# A nanobody against a putative circovirus replication protein

The starting design is a nanobody that sets all three CDR loops, and part of its framework, against a putative viral replication protein from Circoviridae sp. The effects on binding described here, like the structures, are computational predictions and have not been measured.

Target sequence: MSKQVIGRTFIGTLNNPTEHYPDITPAEYLEAWRTRAGAEYVTGQLEKGQEGTVHIQFFVQWKKPTKKAITALKKHCKHAHFELVKVNNGADDYCNKEDTRVEGPWEYGLKPARKNLKGDTRRRNE

Starting nanobody: QVQLVETGGGLVQPGGSLRLSCTASGFTFGDHFTTWYRQAPGKQRELVAVIPAGSNDANYTDSVRGRFTISRDNTKNMVYLQMNSLKPEDTAVYYCNVFSGDSWGQGTQVTVSS

Predicted starting complex, target first:
């Protein structure tokens, strides 16, 4: 019954990264999406939510025409939760938000252009 | 078929408050990163607030932080945006969605003017 979610752009959340990956840093975890999972671009950071849960919040994208199912993303990291980003209207900036940041942000690969928000998203610190 | 209906907009003076509501059919908000966007005349649509799937750890664009609150009621499949201390620059059509969504509602107009 479940519909398979397929696309090239996702937002991911890895709760409690040290419990799952005690021997790698958040930066190394993020870079592996590019170097081991073949993504064109990844960005994200270590954050702490209001309830105190530490997590890595990240945005990952593959180069056209590559499409990934969430099941394929889960083969790389079964502990992360993913949602397809159909049209990017700020999902990458959400993954770099300062007010919940513990460490980061980190960015690897070629940042994709946004069709509708090109000027707004190119200056993350402005 | 995914359908989104935004309500609760209106005309309000600076400093006033409004509460926007959004209902959806065809999916469940609780399974998604749920979002509010706004679009002012002649400007591109911008992300305003996000509430993650499975948690209440919401976040906001800098211009609304501390004034707006996104919330979700999974038992009613509704999402809300409480807007306080409204400013003229908050004037826009407001839309709800999810990151995976490519269908849009009509939006709800918020006008903040003296």
């Amino acid at each position: 019954m479940s519909k398979q979610v397929i696309g090239r752009t996702f937002i991911g959340t890895l709760n409690n990264p040290t419990e799952h990956y005690p021997d790698i840093t958040p930066a190394e975890y993020l870079e592996a999406w590019r170097t081991r999972a073949g993504a064109e671009y990844v960005t994200g950071q270590l954050e702490k939510g209001q309830e105190g849960t530490v997590h890595i919040q990240f945005f990952v994208q593959w180069k056209k025409p590559t499409k990934k199912a969430i099941t394929a993303l889960k083969k790389h990291c079964k502990h992360a939760h993913f949602e397809l980003v159909k049209v990017n209207n700020g999902a990458d900036d959400y993954c770099n938000k300062e007010d919940t940041r513990v460490e980061g942000p980190w960015e690897y690969g070629l940042k994709p252009a946004r069709k509708n928000l090109k000027g707004d998203t190119r200056r993350r610190n402005e | 078929q995914v359908q989104l209906v935004e309500t609760g907009g209106g005309l309000v003076q600076p400093g006033g408050s409004l509460r926007l509501s959004c209902t959806a059919s065809g999916f469940t908000f609780g399974d998604h990163f749920t979002t509010w966007y706004r679009q002012a005349p002649g400007k591109q649509r911008e992300l305003v607030a996000v509430i993650p799937a499975g948690s209440n750890d919401a976040n906001y664009t800098d211009s609304v932080r501390g004034r707006f609150t996104i919330s979700r009621d999974n038992t009613k499949n509704m999402v809300y945006l409480q807007m306080n201390s409204l400013k003229p620059e908050d004037t826009a059509v407001y839309y709800c969605n999810v990151f995976s969504g490519d269908s849009w509602g009509q939006g709800t107009q918020v006008t903040v003017s003296s």

Numbering is sequential along each chain rather than following an antibody scheme, and residues are the nanobody's unless marked as the target's. F33 in CDR1 and F99 in CDR3 both rest on target I11, E83 and Y94, while H32 and S100 hydrogen-bond to target E83. CDR2 meets target G49, Y94 and K97. Each round is compared with the reference, the best design so far.

## CDR1 and CDR3 around target E83 and K86

Round 1 makes the swaps F33N+D102N. F33 covers target I11, E83 and Y94, and D102 forms a salt bridge with target K86. The pair is expected to hurt binding. No reliable complex emerges, perhaps because an aromatic ring and a charge pair disappear together.

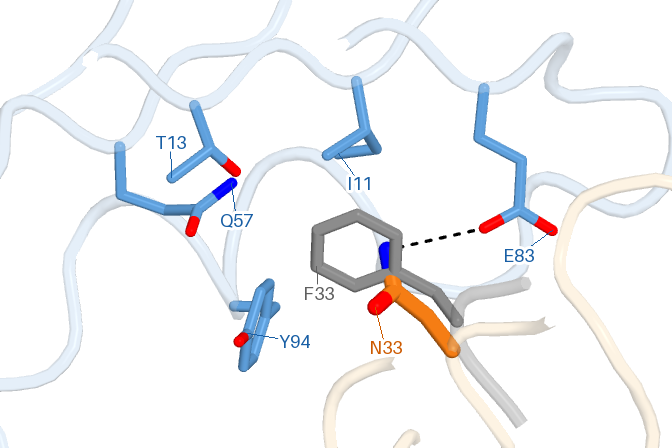
F33N beside target I11, E83 and Y94, with the old side chain gray, the new one orange and target residues blue. Each close-up shows one of several predicted models, with close polar atoms joined by dashes; the discussion ignores those that don't recur across predictions.

Round 2 tries G101A+D102L in CDR3, where G101 grazes target K86 and D102 pairs with it. This is expected to hurt greatly. The binder's position becomes uncertain; leucine cannot complement lysine's charge, though losing a flexible glycine may also matter.

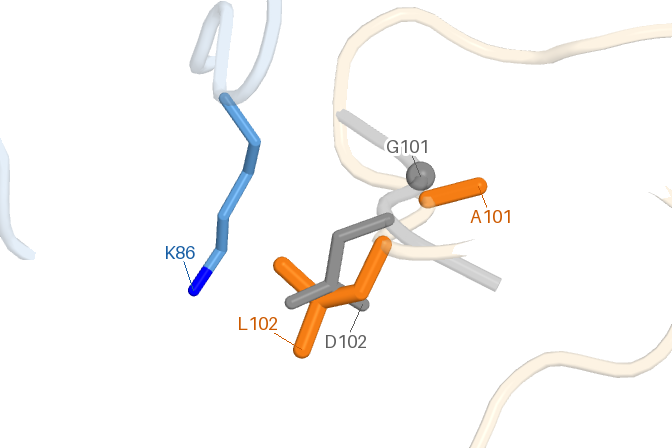
G101A and D102L near target K86.

## CDR2 and the middle of CDR3

Round 3 introduces P52N+F99W. P52 in CDR2 brushes target Y94, while F99 lies against target I11, E83, A91 and Y94. The swaps are expected to help, and they become the reference. W99 trades target E83 for V85 and keeps a backbone hydrogen bond to target K86, while N52 lightly approaches target T13 and Q57. The larger ring may fill this hydrophobic patch better, but the two effects cannot be separated.

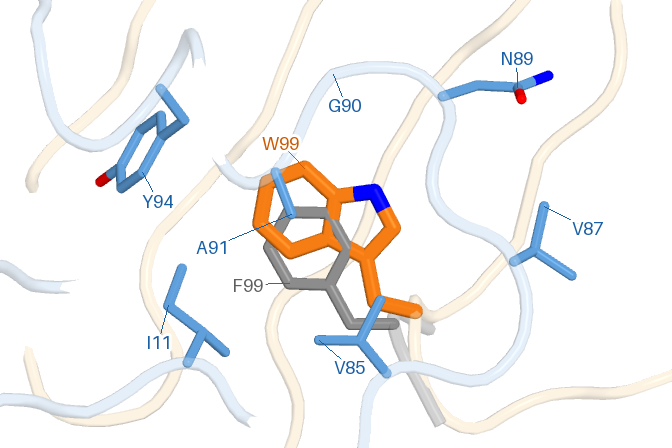
F99W among target I11, V85, A91 and Y94.

In round 4, N52P+W99V replaces the lightly engaged asparagine and the ring on target I11, V85, A91 and Y94. Binding is expected to suffer badly, and no dependable pose is found. This variant differs from the starting design only at position 99, suggesting that valine is too small for the patch.

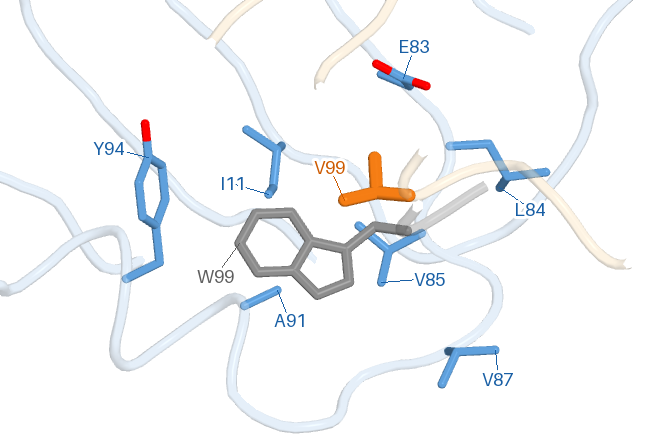
W99V near target I11, V85, A91 and Y94.

Round 5 tests S100D+G101I. S100 hydrogen-bonds to target E83 and the backbone of target L84, and G101 skims target K86 and V87. These swaps are expected to hurt severely. The complex is poorly defined: aspartate may repel the target's glutamate, and isoleucine may strain the loop.

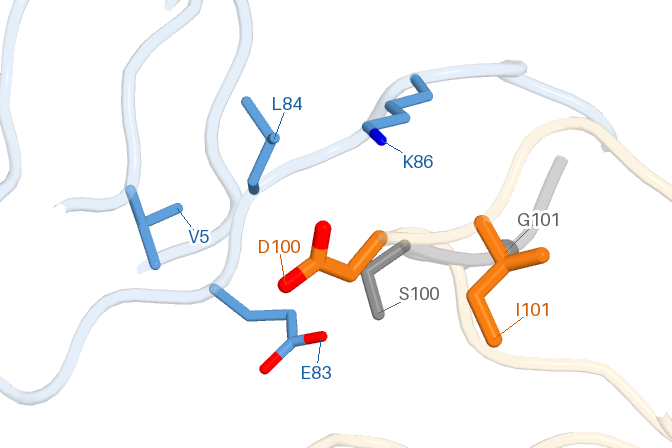
S100D and G101I beside target E83, L84 and K86.

Round 6 replaces two glycines through G54F+G101S. G54 in CDR2 has no lasting contact, and G101 only skims the target. The pair is expected to help greatly and is carried forward. F54 lies on target T13 and H81, with a backbone hydrogen bond to target N15. Nearby, N52 bonds to target T13 and S55 meets target H55. Since S101 still only grazes target K86, the broader CDR2 contact is the likelier cause.

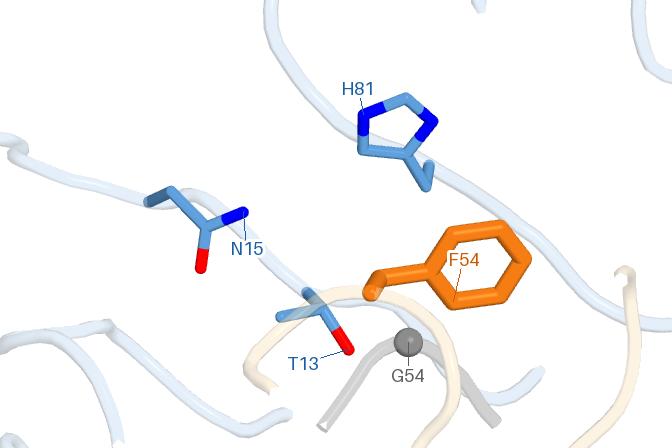
G54F beside target T13, N15 and H81.

Round 7 applies F54G+W99L to the rings on target T13 and H81 and on target I11, A91 and Y94. It is expected to hurt substantially, and the binder finds no settled position. Earlier designs docked with G54, so leucine may be a poor substitute for tryptophan despite being hydrophobic.

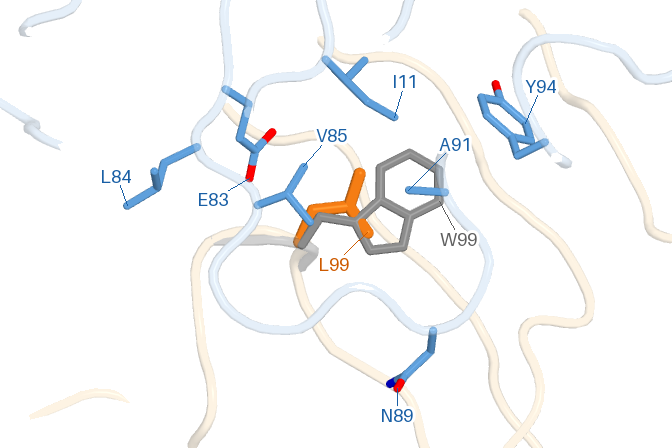
W99L near target I11, A91 and Y94.

Round 8 combines S55Q+W99N, changing the serine against target H55 and the same tryptophan. The swaps are expected to hurt heavily. No trustworthy pose results, plausibly because a small polar amide covers the hydrophobic patch poorly, although glutamine could also crowd CDR2.

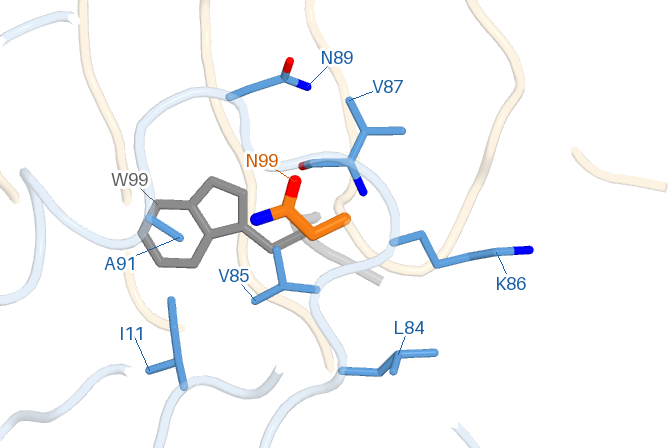
W99N near target I11, V85 and A91.

Round 9 restores two starting residues with N52P+W99F. N52 now hydrogen-bonds to target T13 and Q57, and W99 spans target I11, A91 and Y94. The reversal is expected to hurt considerably. Proline makes neither bond, F99 misses target Y94, and CDR2 loses its contacts with target N15 and H55. The round 3 pair therefore appears to support the extended CDR2 interface.

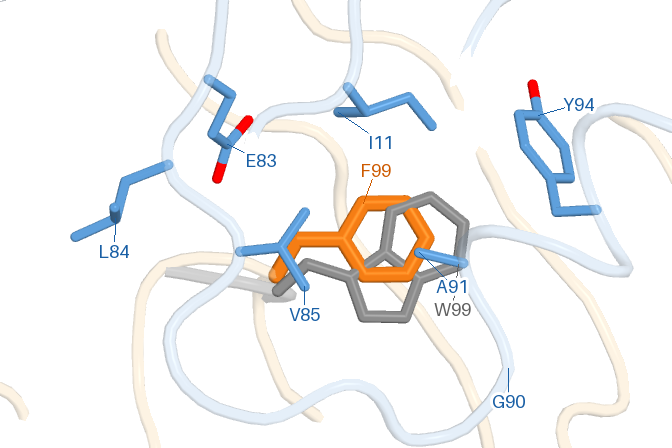
W99F among target I11, A91 and Y94.

## The interface margins and the surface around target Y94

Round 10 makes F27L+S101V. F27 in CDR1 has no stable contact, and S101 just reaches target K86. The swaps are expected to make little difference, so the reference stands. Neither new residue holds a contact, which probably explains the tolerance.

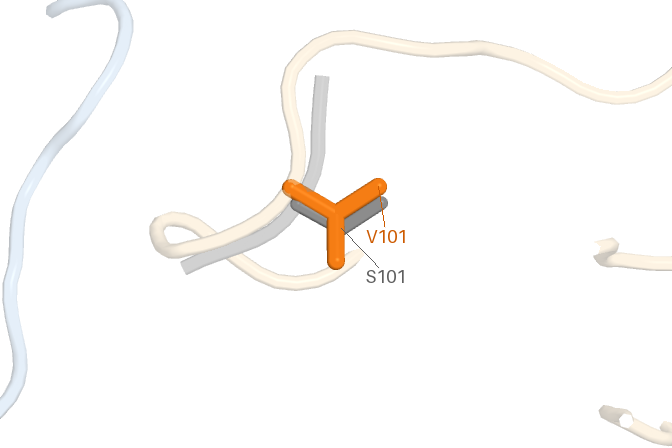
S101V, with no target residue near enough to be drawn.

Round 11 brings V50I+N59V to CDR2. V50 touches target Y94, while N59 touches target K97 and hydrogen-bonds to target D99. Together they are expected to hurt. Both new residues contact target Y94, but V59 cannot make the side-chain hydrogen bond. The bond from H32 to target E83 and the D102 salt bridge also vanish, so added hydrophobic packing may not repay the polar losses.

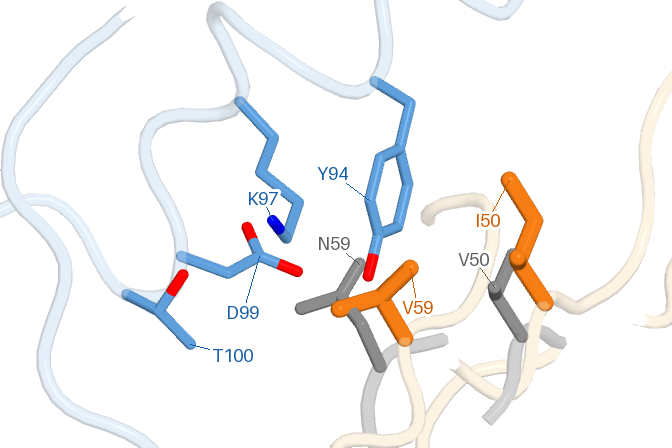
V50I and N59V near target Y94, K97 and D99.

In round 12, D57N+W99Q alters the aspartate against target G49 and the tryptophan on the hydrophobic patch. This is expected to hurt sharply, leaving no well-defined complex. Like the other nonaromatic residues tried at 99, glutamine probably cannot replace the ring, though D57N may contribute.

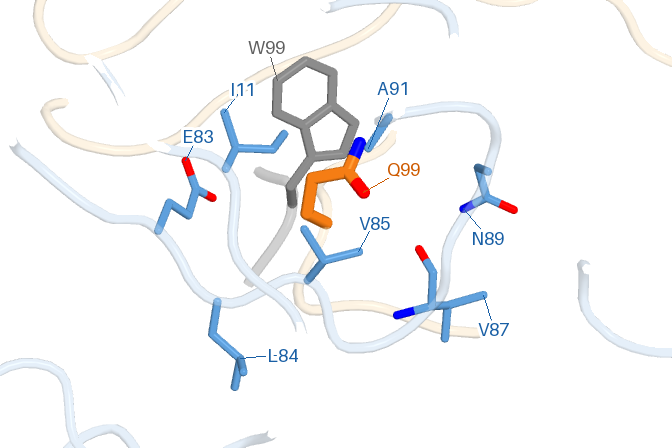
W99Q near target I11, V85 and A91.

Round 13 tests F54N+N59Y, at the residues touching target T13, N15 and H81 and target K97 and D99, respectively. The combination is expected to hurt. Y59 contacts target Y94 and K97, but N54 holds nothing steadily, the binder shifts, and N52 loses both hydrogen bonds. A ring at 59 apparently does not compensate for losing the one at 54.

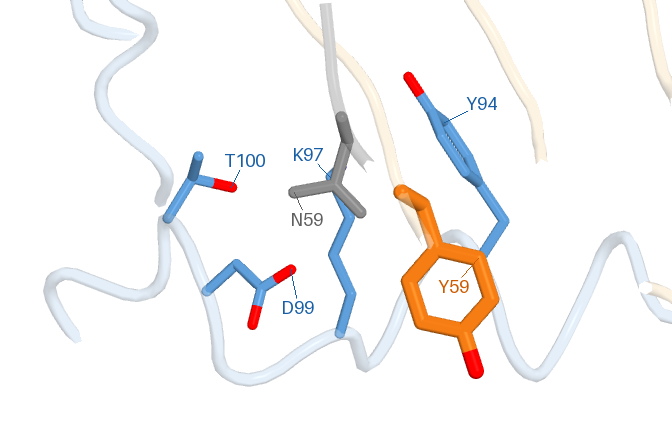
N59Y beside target Y94, K97 and D99.

## The loops over target residues 81 to 84

Round 14 introduces A53P+S100Y. A53 in CDR2 makes no regular contact, whereas S100 hydrogen-bonds to target E83 and L84. The swaps are expected to help and form the new reference. Y100 gives up those bonds but lies across target V5, E83 and L84. The bond from N59 to target D99 and the D102 salt bridge are lost too, so neither seems essential. Wider packing by tyrosine may explain the gain, as may stiffening by P53, which stays off the target.

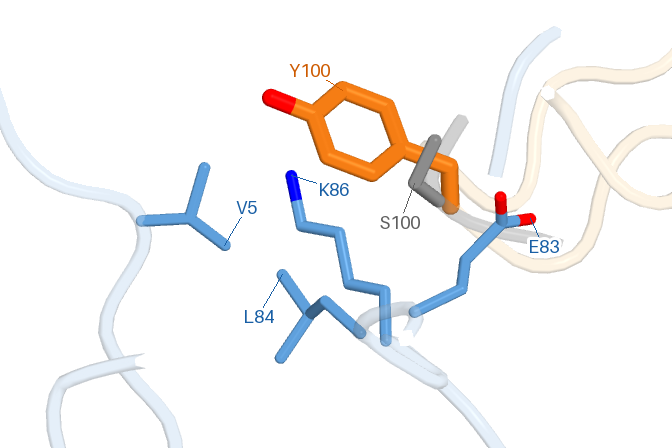
S100Y beside target V5, E83 and L84.

Round 15 tries F54L+S101A, replacing the ring on target T13 and H81 and the serine that grazes target K86. It is expected to hurt. L54 keeps both packing partners but loses the backbone bond to target N15, and the contacts from N52 to target T13 and from S55 to target H55 disappear. With A101 still peripheral, a flat ring at 54 seems to seat CDR2 better.

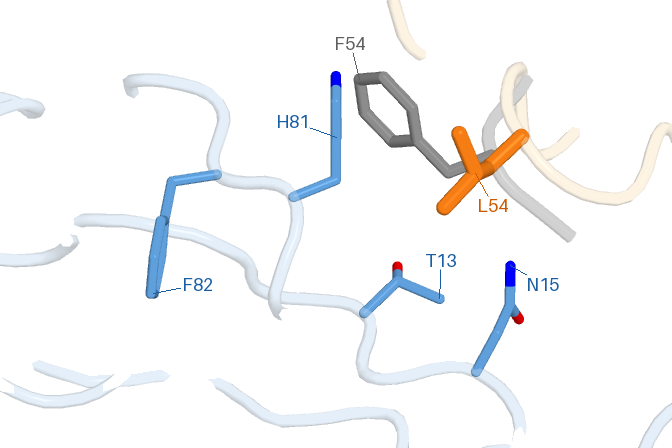
F54L beside target T13, N15 and H81.

Round 16 makes F33G+S103T. F33 covers target I11, E83 and Y94, while S103 in CDR3 has no persistent contact. The pair is expected to hurt greatly. G33 keeps only its backbone bond to target E83, the binder moves, and Y100 leaves target V5 and E83. T103 remains unengaged, so the missing ring is the probable cause.

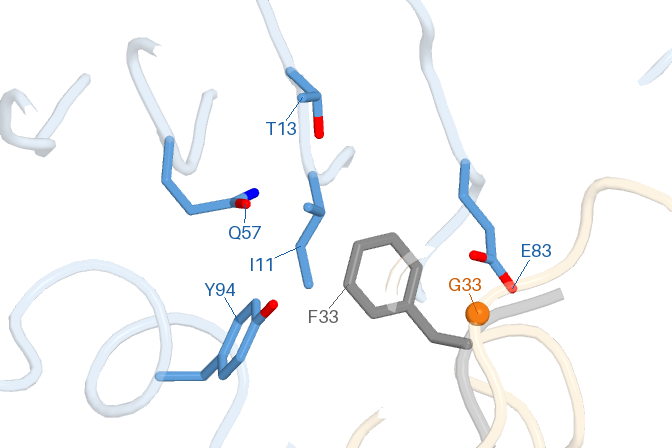
F33G near target I11, E83 and Y94.

Round 17 applies F33V+F54Y to that CDR1 ring and to the CDR2 ring on target T13 and H81. These swaps are expected to hurt. Y54 preserves the contacts of phenylalanine, whereas V33 reaches only target E83, suggesting that valine is too short to bridge to target I11 and Y94.

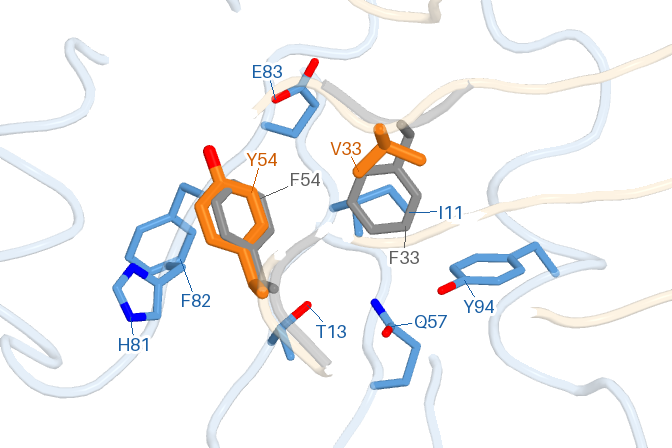
F33V and F54Y near target I11, T13, H81, E83 and Y94.

## The resulting interface

The best design comes from round 14 and carries P52N+A53P+G54F+F99W+S100Y+G101S. It is expected to bind much better than the starting nanobody, and its interface is predicted with confidence.

Final nanobody: QVQLVETGGGLVQPGGSLRLSCTASGFTFGDHFTTWYRQAPGKQRELVAVINPFSNDANYTDSVRGRFTISRDNTKNMVYLQMNSLKPEDTAVYYCNVWYSDSWGQGTQVTVSS

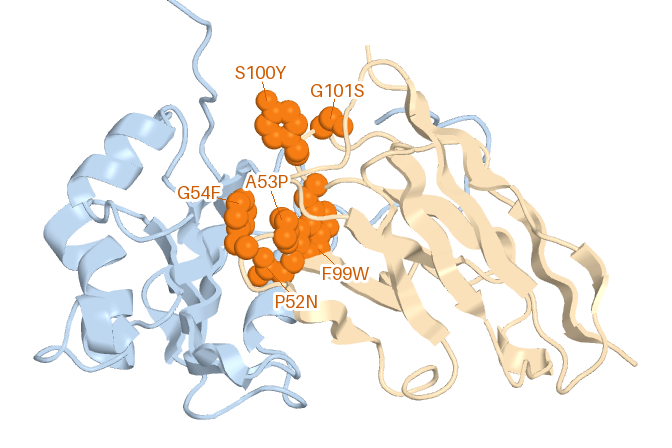
The final complex, with the target pale blue, the nanobody pale orange and side chains that differ from the start as orange spheres.

Because the swaps came in pairs, preferences at single positions are inferences. The predictions favor an aromatic core, with phenylalanine at 33 over target I11, E83 and Y94 and tryptophan at 99 over target I11, V85, A91 and Y94. They also favor a ring at 54 against target T13 and H81, and tyrosine at 100 across target V5, E83 and L84.

Around these rings, the favored polar residues are H32 bonding to target E83, N52 bonding to target T13 and Q57, and D102 beside target K86 and N89. Position 101 appears more permissive. The predictions argue against smaller, nonaromatic residues at 33, 54 and 99 and, more tentatively, against an acidic residue at 100 beside target E83.